The binder covers a patch of β-sheet and neighbouring loops on a MoaD/ThiS family protein from Rheinheimera. Aromatic and aliphatic side chains lie exposed there, bordered by charged and polar ones.

Target sequence: MNQAPVTEVLFFASLREAMQIGNLKLTLTKPVEVKDLILMIAGQSALFAAALTERELLVAINEQLASQQSMVQPGDTIALFPPVTGG

Starting minibinder, 92 residues: DESEEEETAARFLGIIAKMFKNEAEKIEKGKNNKEALESIAKIFRTNADDLSKVSSSILDKFLDDLEEIAKENPGVKDLYEEFKKIVEEIKQ

Here is the predicted structure of the unmutated complex.
Amino acid sequence: MNQAPVTEVLFFASLREAMQIGNLKLTLTKPVEVKDLILMIAGQSALFAAALTERELLVAINEQLASQQSMVQPGDTIALFPPVTGG
Amino acid sequence: DESEEEETAARFLGIIAKMFKNEAEKIEKGKNNKEALESIAKIFRTNADDLSKVSSSILDKFLDDLEEIAKENPGVKDLYEEFKKIVEEIKQ
Repeated sequence: MNQAPVTEVLFFASLREAMQIGNLKLTLTKPVEVKDLILMIAGQSALFAAALTERELLVAINEQLASQQSMVQPGDTIALFPPVTGG
Repeated sequence: DESEEEETAARFLGIIAKMFKNEAEKIEKGKNNKEALESIAKIFRTNADDLSKVSSSILDKFLDDLEEIAKENPGVKDLYEEFKKIVEEIKQ
């Protein structure tokens, strides 16, 4: 059980407020796309689903700009940011 | 708790600085991506309110790190100037 590294997801700005937490830690057993990781987290509660799925989020993986189609490896750190929605 | 807010903001700044450096390196290799630079700017602007909660020394270090990168990489100079302007407005 100690062989699956911890994947951490960070929430910032208004997304952090909507999620009511600043980060979430989970254990992945295989690589997944960011969009699928977001759906996994959204499935944990109605609050998370509302926060994560109403708008397309900006993404960084291991401090590099990424996209919804980017692959997340077990142990990665993912930062999610709300989009700028026209002010 | 102020220490948690400052820690969150410091981590955010670290992420921005790394993304900034990565895009500068890509430009140096001829892989300019204007959309990526615009995305980094948007991310920074969206989080600017949270930055008012950190000490000036953290903000100054962030700008110093980015200034050094921008001196070597003209392609990110405009983004650096935008970040500098926002930080100065935060500090008044």

The binder's first helix lies across target L10, F12 and F81 and reaches E8, R16 and the loop around E63. Its second helix meets target L58, L65, F81 and V84. All structures and binding outcomes here are computational estimates, and none has been measured. Mutations are always in the binder, and each trial is compared with the parent, the best design so far.

## Trial 1

What happens with R11→Q in the first helix and I43→Q in the second?

Prediction: The design ranks far worse, with no reliable pose. In the parent, R11 forms a salt bridge with target E8, and I43 rests against target L58 and F81. Neutral, polar glutamine probably fills neither role well.

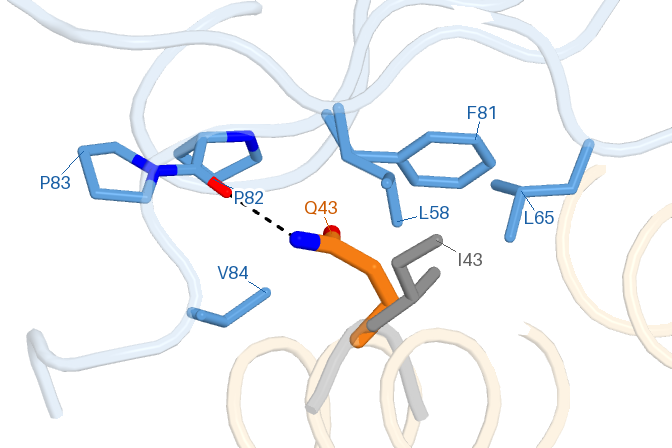
I43→Q near target L58 and F81, with the old side chain gray, the new one orange and target residues blue. Each close-up shows one of several predicted models, with close polar atoms joined by dashes; the discussion ignores those that don't recur across predictions.

## Trial 2

How does a charge reversal, R11→E, fare alongside A36→L?

Prediction: Predicted affinity falls sharply, and the binder's placement becomes uncertain. Glutamate may be repelled by target E8, though enlarging A36, which grazes target L65 from the second helix, could also matter.

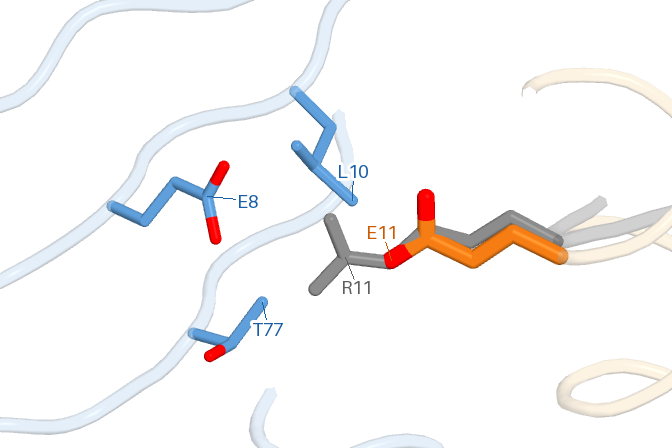
R11→E laid onto the parent's pose, near target E8 and L10.

## Trial 3

What if the first helix takes I15→V and K18→I?

Prediction: The modelled interface deteriorates greatly, leaving no dependable pose. Both original residues contact target E63, and I15 also meets target F12, so shortening them may remove support.

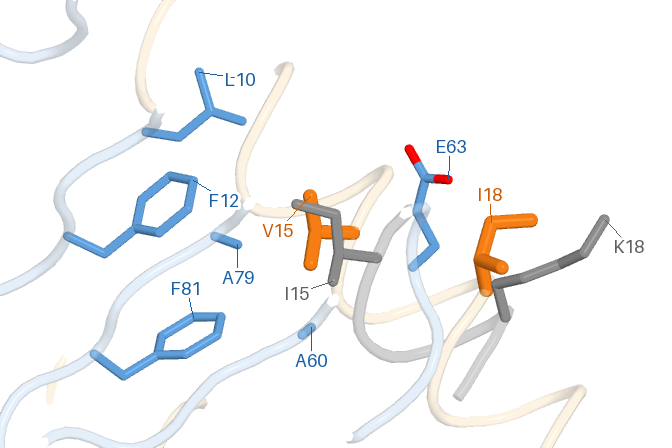
I15→V and K18→I near target F12 and E63.

## Trial 4

What comes of a bulky ring, I15→W, together with D50→S?

Prediction: The ranking hardly moves, and the parent stays. Tryptophan trades target F12 for a broad patch including L10, A60 and A79, while serine loses a faint contact with target A13. Touching more surface need not mean ranking better.

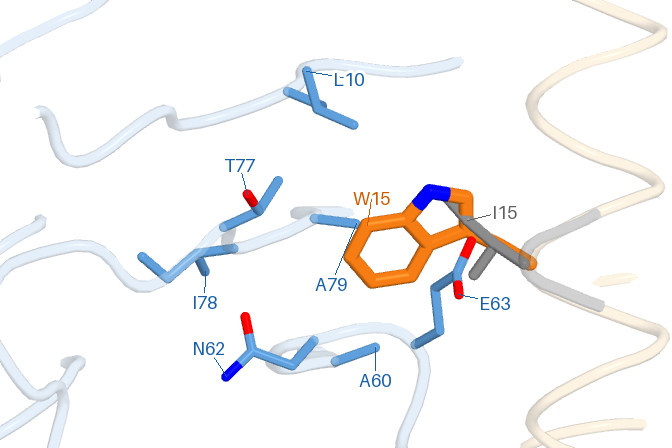
I15→W among target L10, A60, E63 and A79.

## Trial 5

How does the second helix respond to A36→Y and N47→Y?

Prediction: The pair is predicted to weaken binding greatly. Y36 reaches target L65 and Y47 reaches target F12 and A13, but binder T8, M19 and S39 lose contacts. The rings may disturb the surrounding fit.

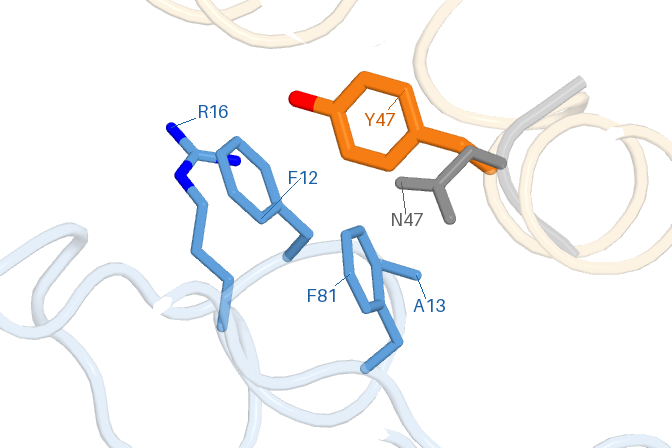
N47→Y beside target F12 and A13.

## Trial 6

What does I15→V do when paired with I27→Y?

Prediction: Predicted affinity decreases. Valine gives up target F12 and only brushes E63, A79 and F81. Binder M19 gains target F81, but T8 and S39 lose contacts. Position 27 has no steady target contact either way, so any effect there is probably indirect.

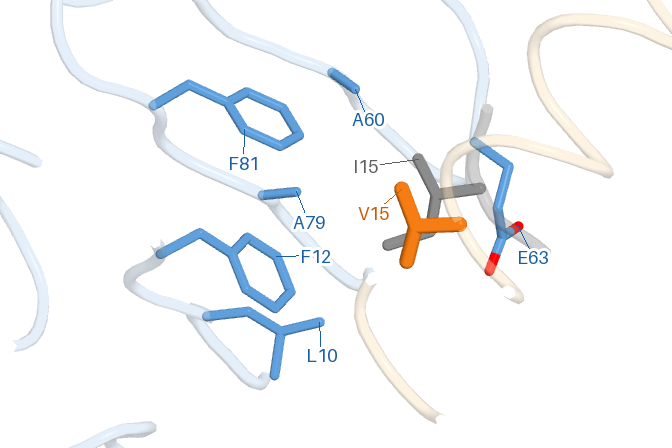
I15→V near target F12, E63 and F81.

## Trial 7

Where do F12→Y and A36→R take the design?

Prediction: It ranks far worse. Tyrosine keeps the contacts with target F12 and F81, and arginine leans on target L65, so contacts alone do not explain this. Placing a hydroxyl or a charge against hydrophobic surface may be costly.

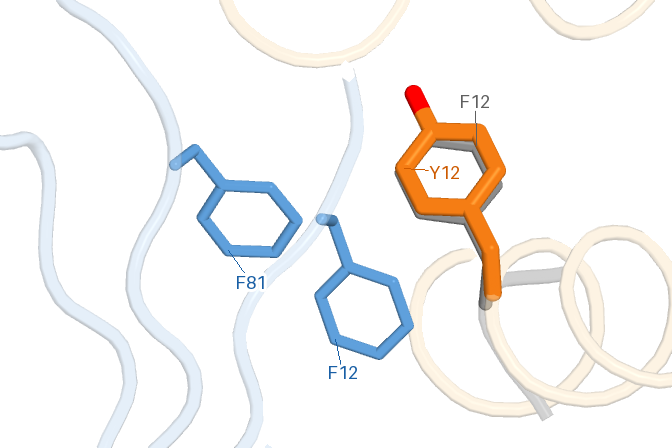
Binder F12→Y against target F12 and F81.

## Trial 8

What if the positive charge moves along the helix, through R11→I and I15→K?

Prediction: Predicted affinity falls steeply, and no trustworthy pose emerges. Isoleucine cannot form the salt bridge to target E8, and lysine may sit poorly beside target F12.

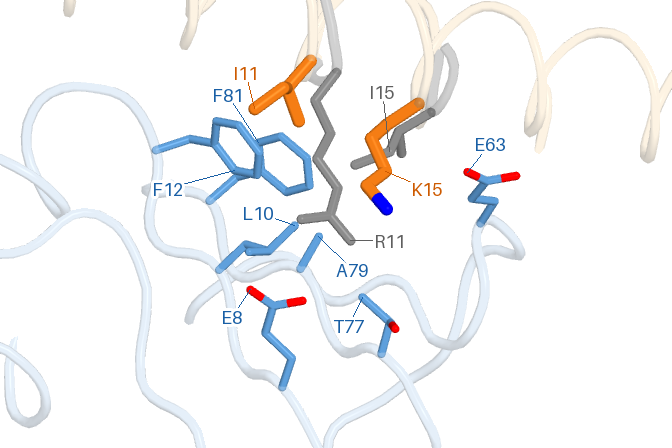
R11→I and I15→K near target E8, L10 and F12.

## Trial 9

How do I15→Y and N47→M compare with the parent?

Prediction: The modelled interface deteriorates. Tyrosine meets target L10, A79 and F81 and hydrogen-bonds to the E63 backbone, while methionine contacts target A13. However, binder T8 leaves target F12 and binder M19 leaves target Q64, perhaps outweighing those gains.

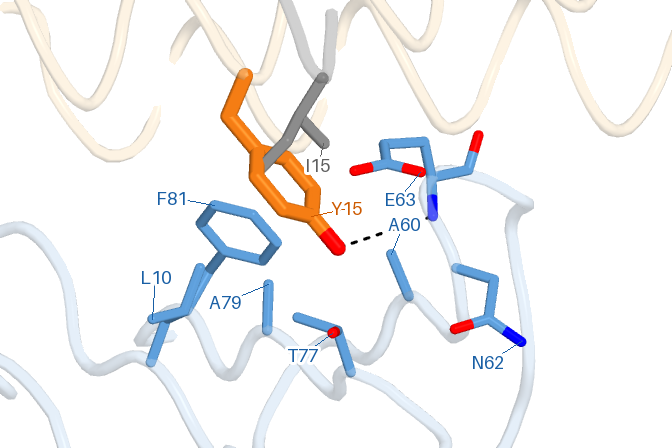
I15→Y among target L10, E63, A79 and F81.

## Trial 10

What follows from a pair of isoleucines, R11→I and A36→I?

Prediction: Binding is predicted to weaken greatly, and the binder cannot be placed with confidence. Isoleucine might suit target L10 or L65, but the charge pairing with target E8 is again impossible.

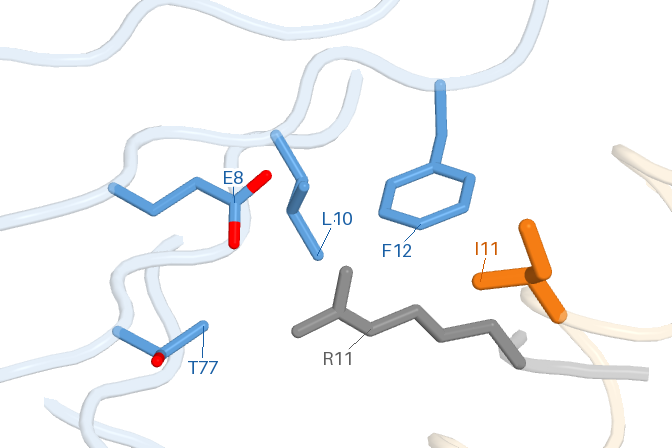
R11→I near target E8 and L10.

## Trial 11

What about R11→K, which keeps the charge, with K18→P?

Prediction: The variant ranks worse. Lysine loses the bridge to target E8 and only skims L10, suggesting that arginine's reach and shape matter. Proline still contacts target E63 but may strain the helix.

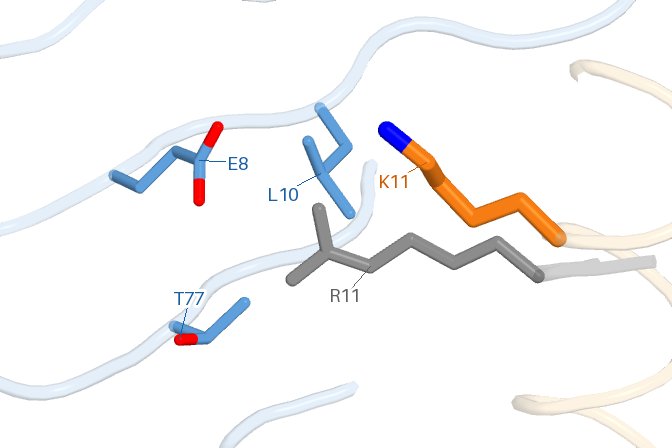
R11→K near target E8 and L10.

## Trial 12

What happens when lysines turn hydrophobic, with K18→M and K42→L?

Prediction: Predicted affinity holds about level, so neither mutation is kept. Methionine retains target E63, and leucine retains target V84 while adding L58. Neither lysine's charge appears essential.

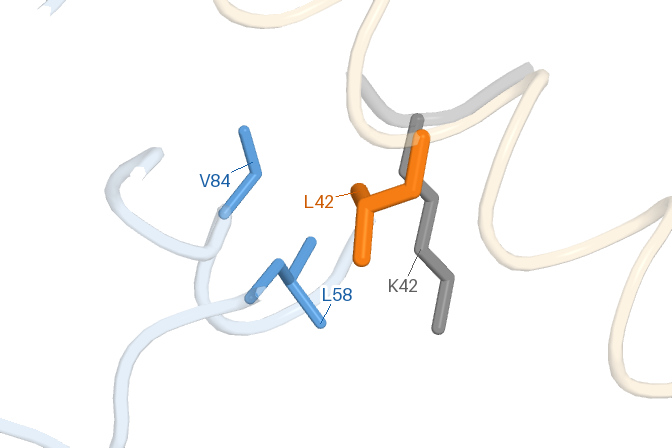
K42→L beside target L58 and V84.

## Trial 13

How do the neighbouring mutations K42→Q and I43→T fare?

Prediction: Predicted affinity decreases sharply, with no convincing pose. In the parent, these positions cover target V84, L58 and F81. Smaller, more polar threonine probably covers that hydrophobic surface poorly, though glutamine may contribute.

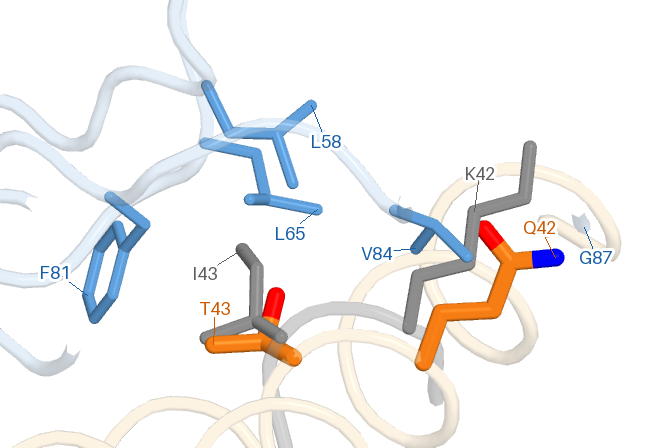
K42→Q and I43→T near target L58, F81 and V84.

## Trial 14

What is the effect of G14→E in the first helix and S39→L in the second?

Prediction: The modelled interface improves, and this design becomes the parent. Serine met target L65, whereas leucine spans L58 and L65, plausibly a better hydrophobic match. Elsewhere, binder M19 shifts from target Q64 to A60 and E63, binder K26 hydrogen-bonds to target Q64, and binder I15 loses target E63. Position 14 makes no steady target contact, but glutamate may stabilize the helix, so the credit cannot be divided.

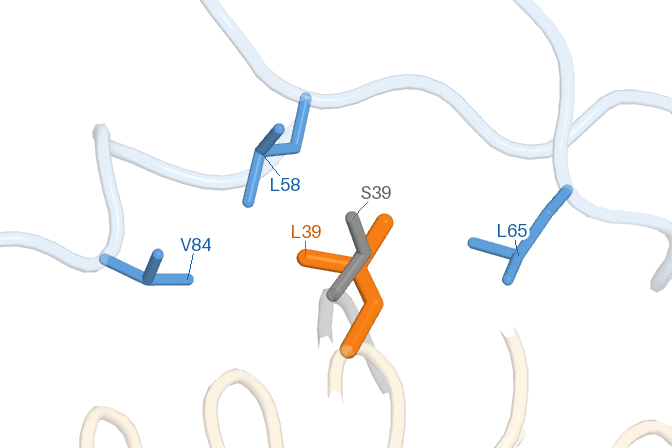
S39→L beside target L58 and L65.

## Trial 15

What do T8→L and R45→S do to this parent?

Prediction: Predicted affinity falls. Position 8 exchanges target F12 and R16 for G22, possibly a less useful resting place. Position 45 makes no lasting target contact before or after.

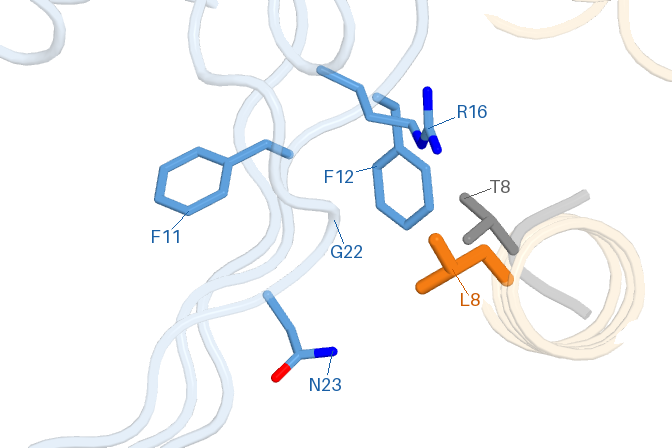
T8→L near target F12, R16 and G22.

## Trial 16

What if both helices are trimmed, with I15→V and T46→G?

Prediction: Predicted affinity rises, and both mutations carry forward. Valine replaces firm contact with target F12 by light touches across L10, F12, E63, A79 and F81. Glycine stays near target A13 but drops faint contacts with P82 and V84. These contacts do not explain the gain. Since I15→V appeared in worse-ranked designs earlier, its partner mutation or the changed parent probably matters.

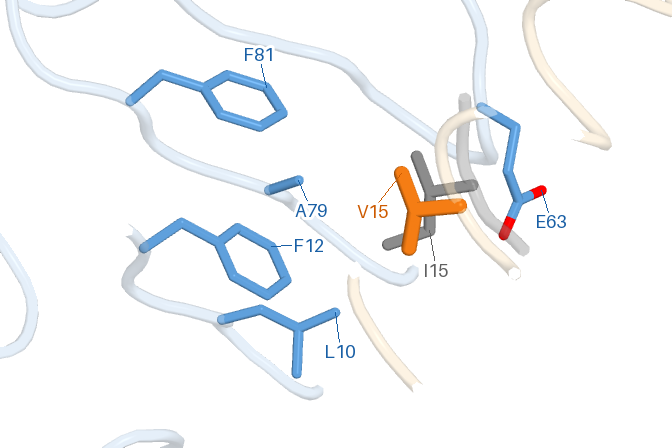
I15→V among target L10, F12, E63, A79 and F81.

## Trial 17

How does the design respond to F12→Y with M19→V?

Prediction: It ranks far worse, and its pose is unresolved. Valine probably cannot match methionine's reach across target A60, E63 and L65, and tyrosine again adds a hydroxyl to the ring that faced target F12 and F81.

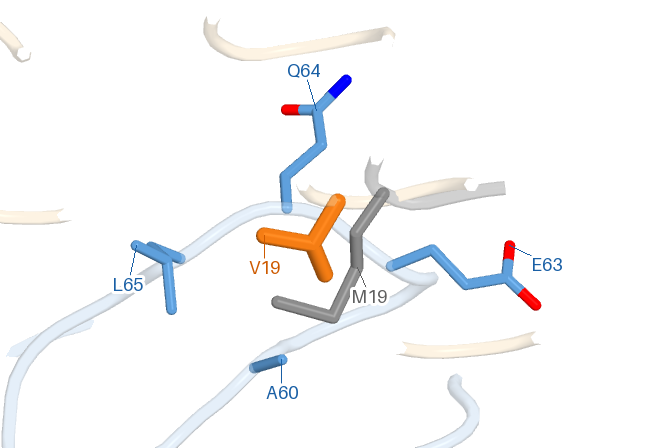
M19→V near target A60, E63 and L65.

## Trial 18

What results from A36→G and D50→Q?

Prediction: The modelled interface deteriorates greatly. Glutamine removes a negative charge near target E17 and contacts A13, while glycine still grazes target L65. The contacts offer no clear cause, although glycine may loosen the helix.

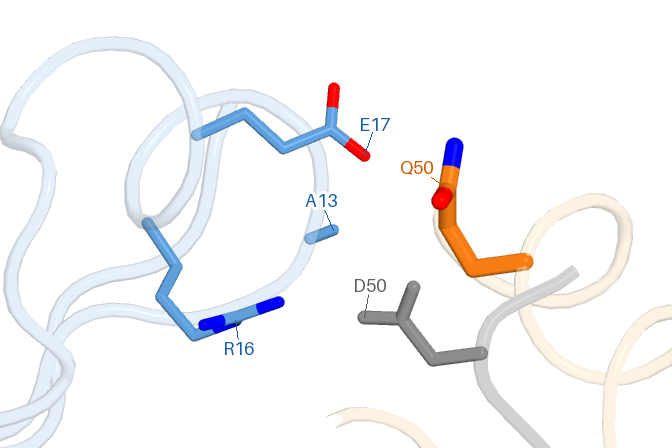
D50→Q near target A13, R16 and E17.

## What the target wants

The best design comes from trial 16. It carries G14→E, I15→V, S39→L and T46→G, and ranks far better than the start.

Final sequence: DESEEEETAARFLEVIAKMFKNEAEKIEKGKNNKEALELIAKIFRGNADDLSKVSSSILDKFLDDLEEIAKENPGVKDLYEEFKKIVEEIKQ

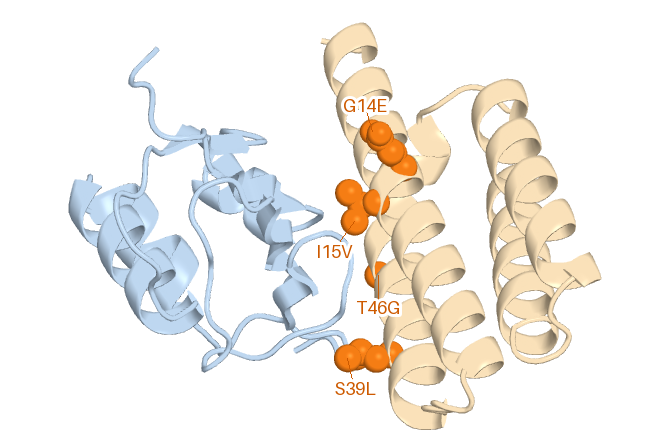
The final complex, with the target pale blue, the binder pale orange and side chains that differ from the start as orange spheres.

The predictions favor a hydrophobic centre on the binder: phenylalanine at 12 against target F12 and F81, isoleucine at 43 against target L58 and F81, and methionine at 19, leucine at 39 and isoleucine at 40 around target L65. At the rim, they favor arginine at 11 for target E8 and threonine at 8 beside target R16, with binder N22 and K26 hydrogen-bonding to the target's E63 backbone and Q64, respectively. Binder positions 18 and 42 accept lysine or suitable hydrophobic replacements, while the preference at 15 seems to depend on context.

The predictions disfavor replacing binder R11, adding polarity at 12 or 43, and shortening M19. Every design that changes binder A36 also ranks far worse. Because the mutations come in pairs, each of these single-position preferences remains an inference.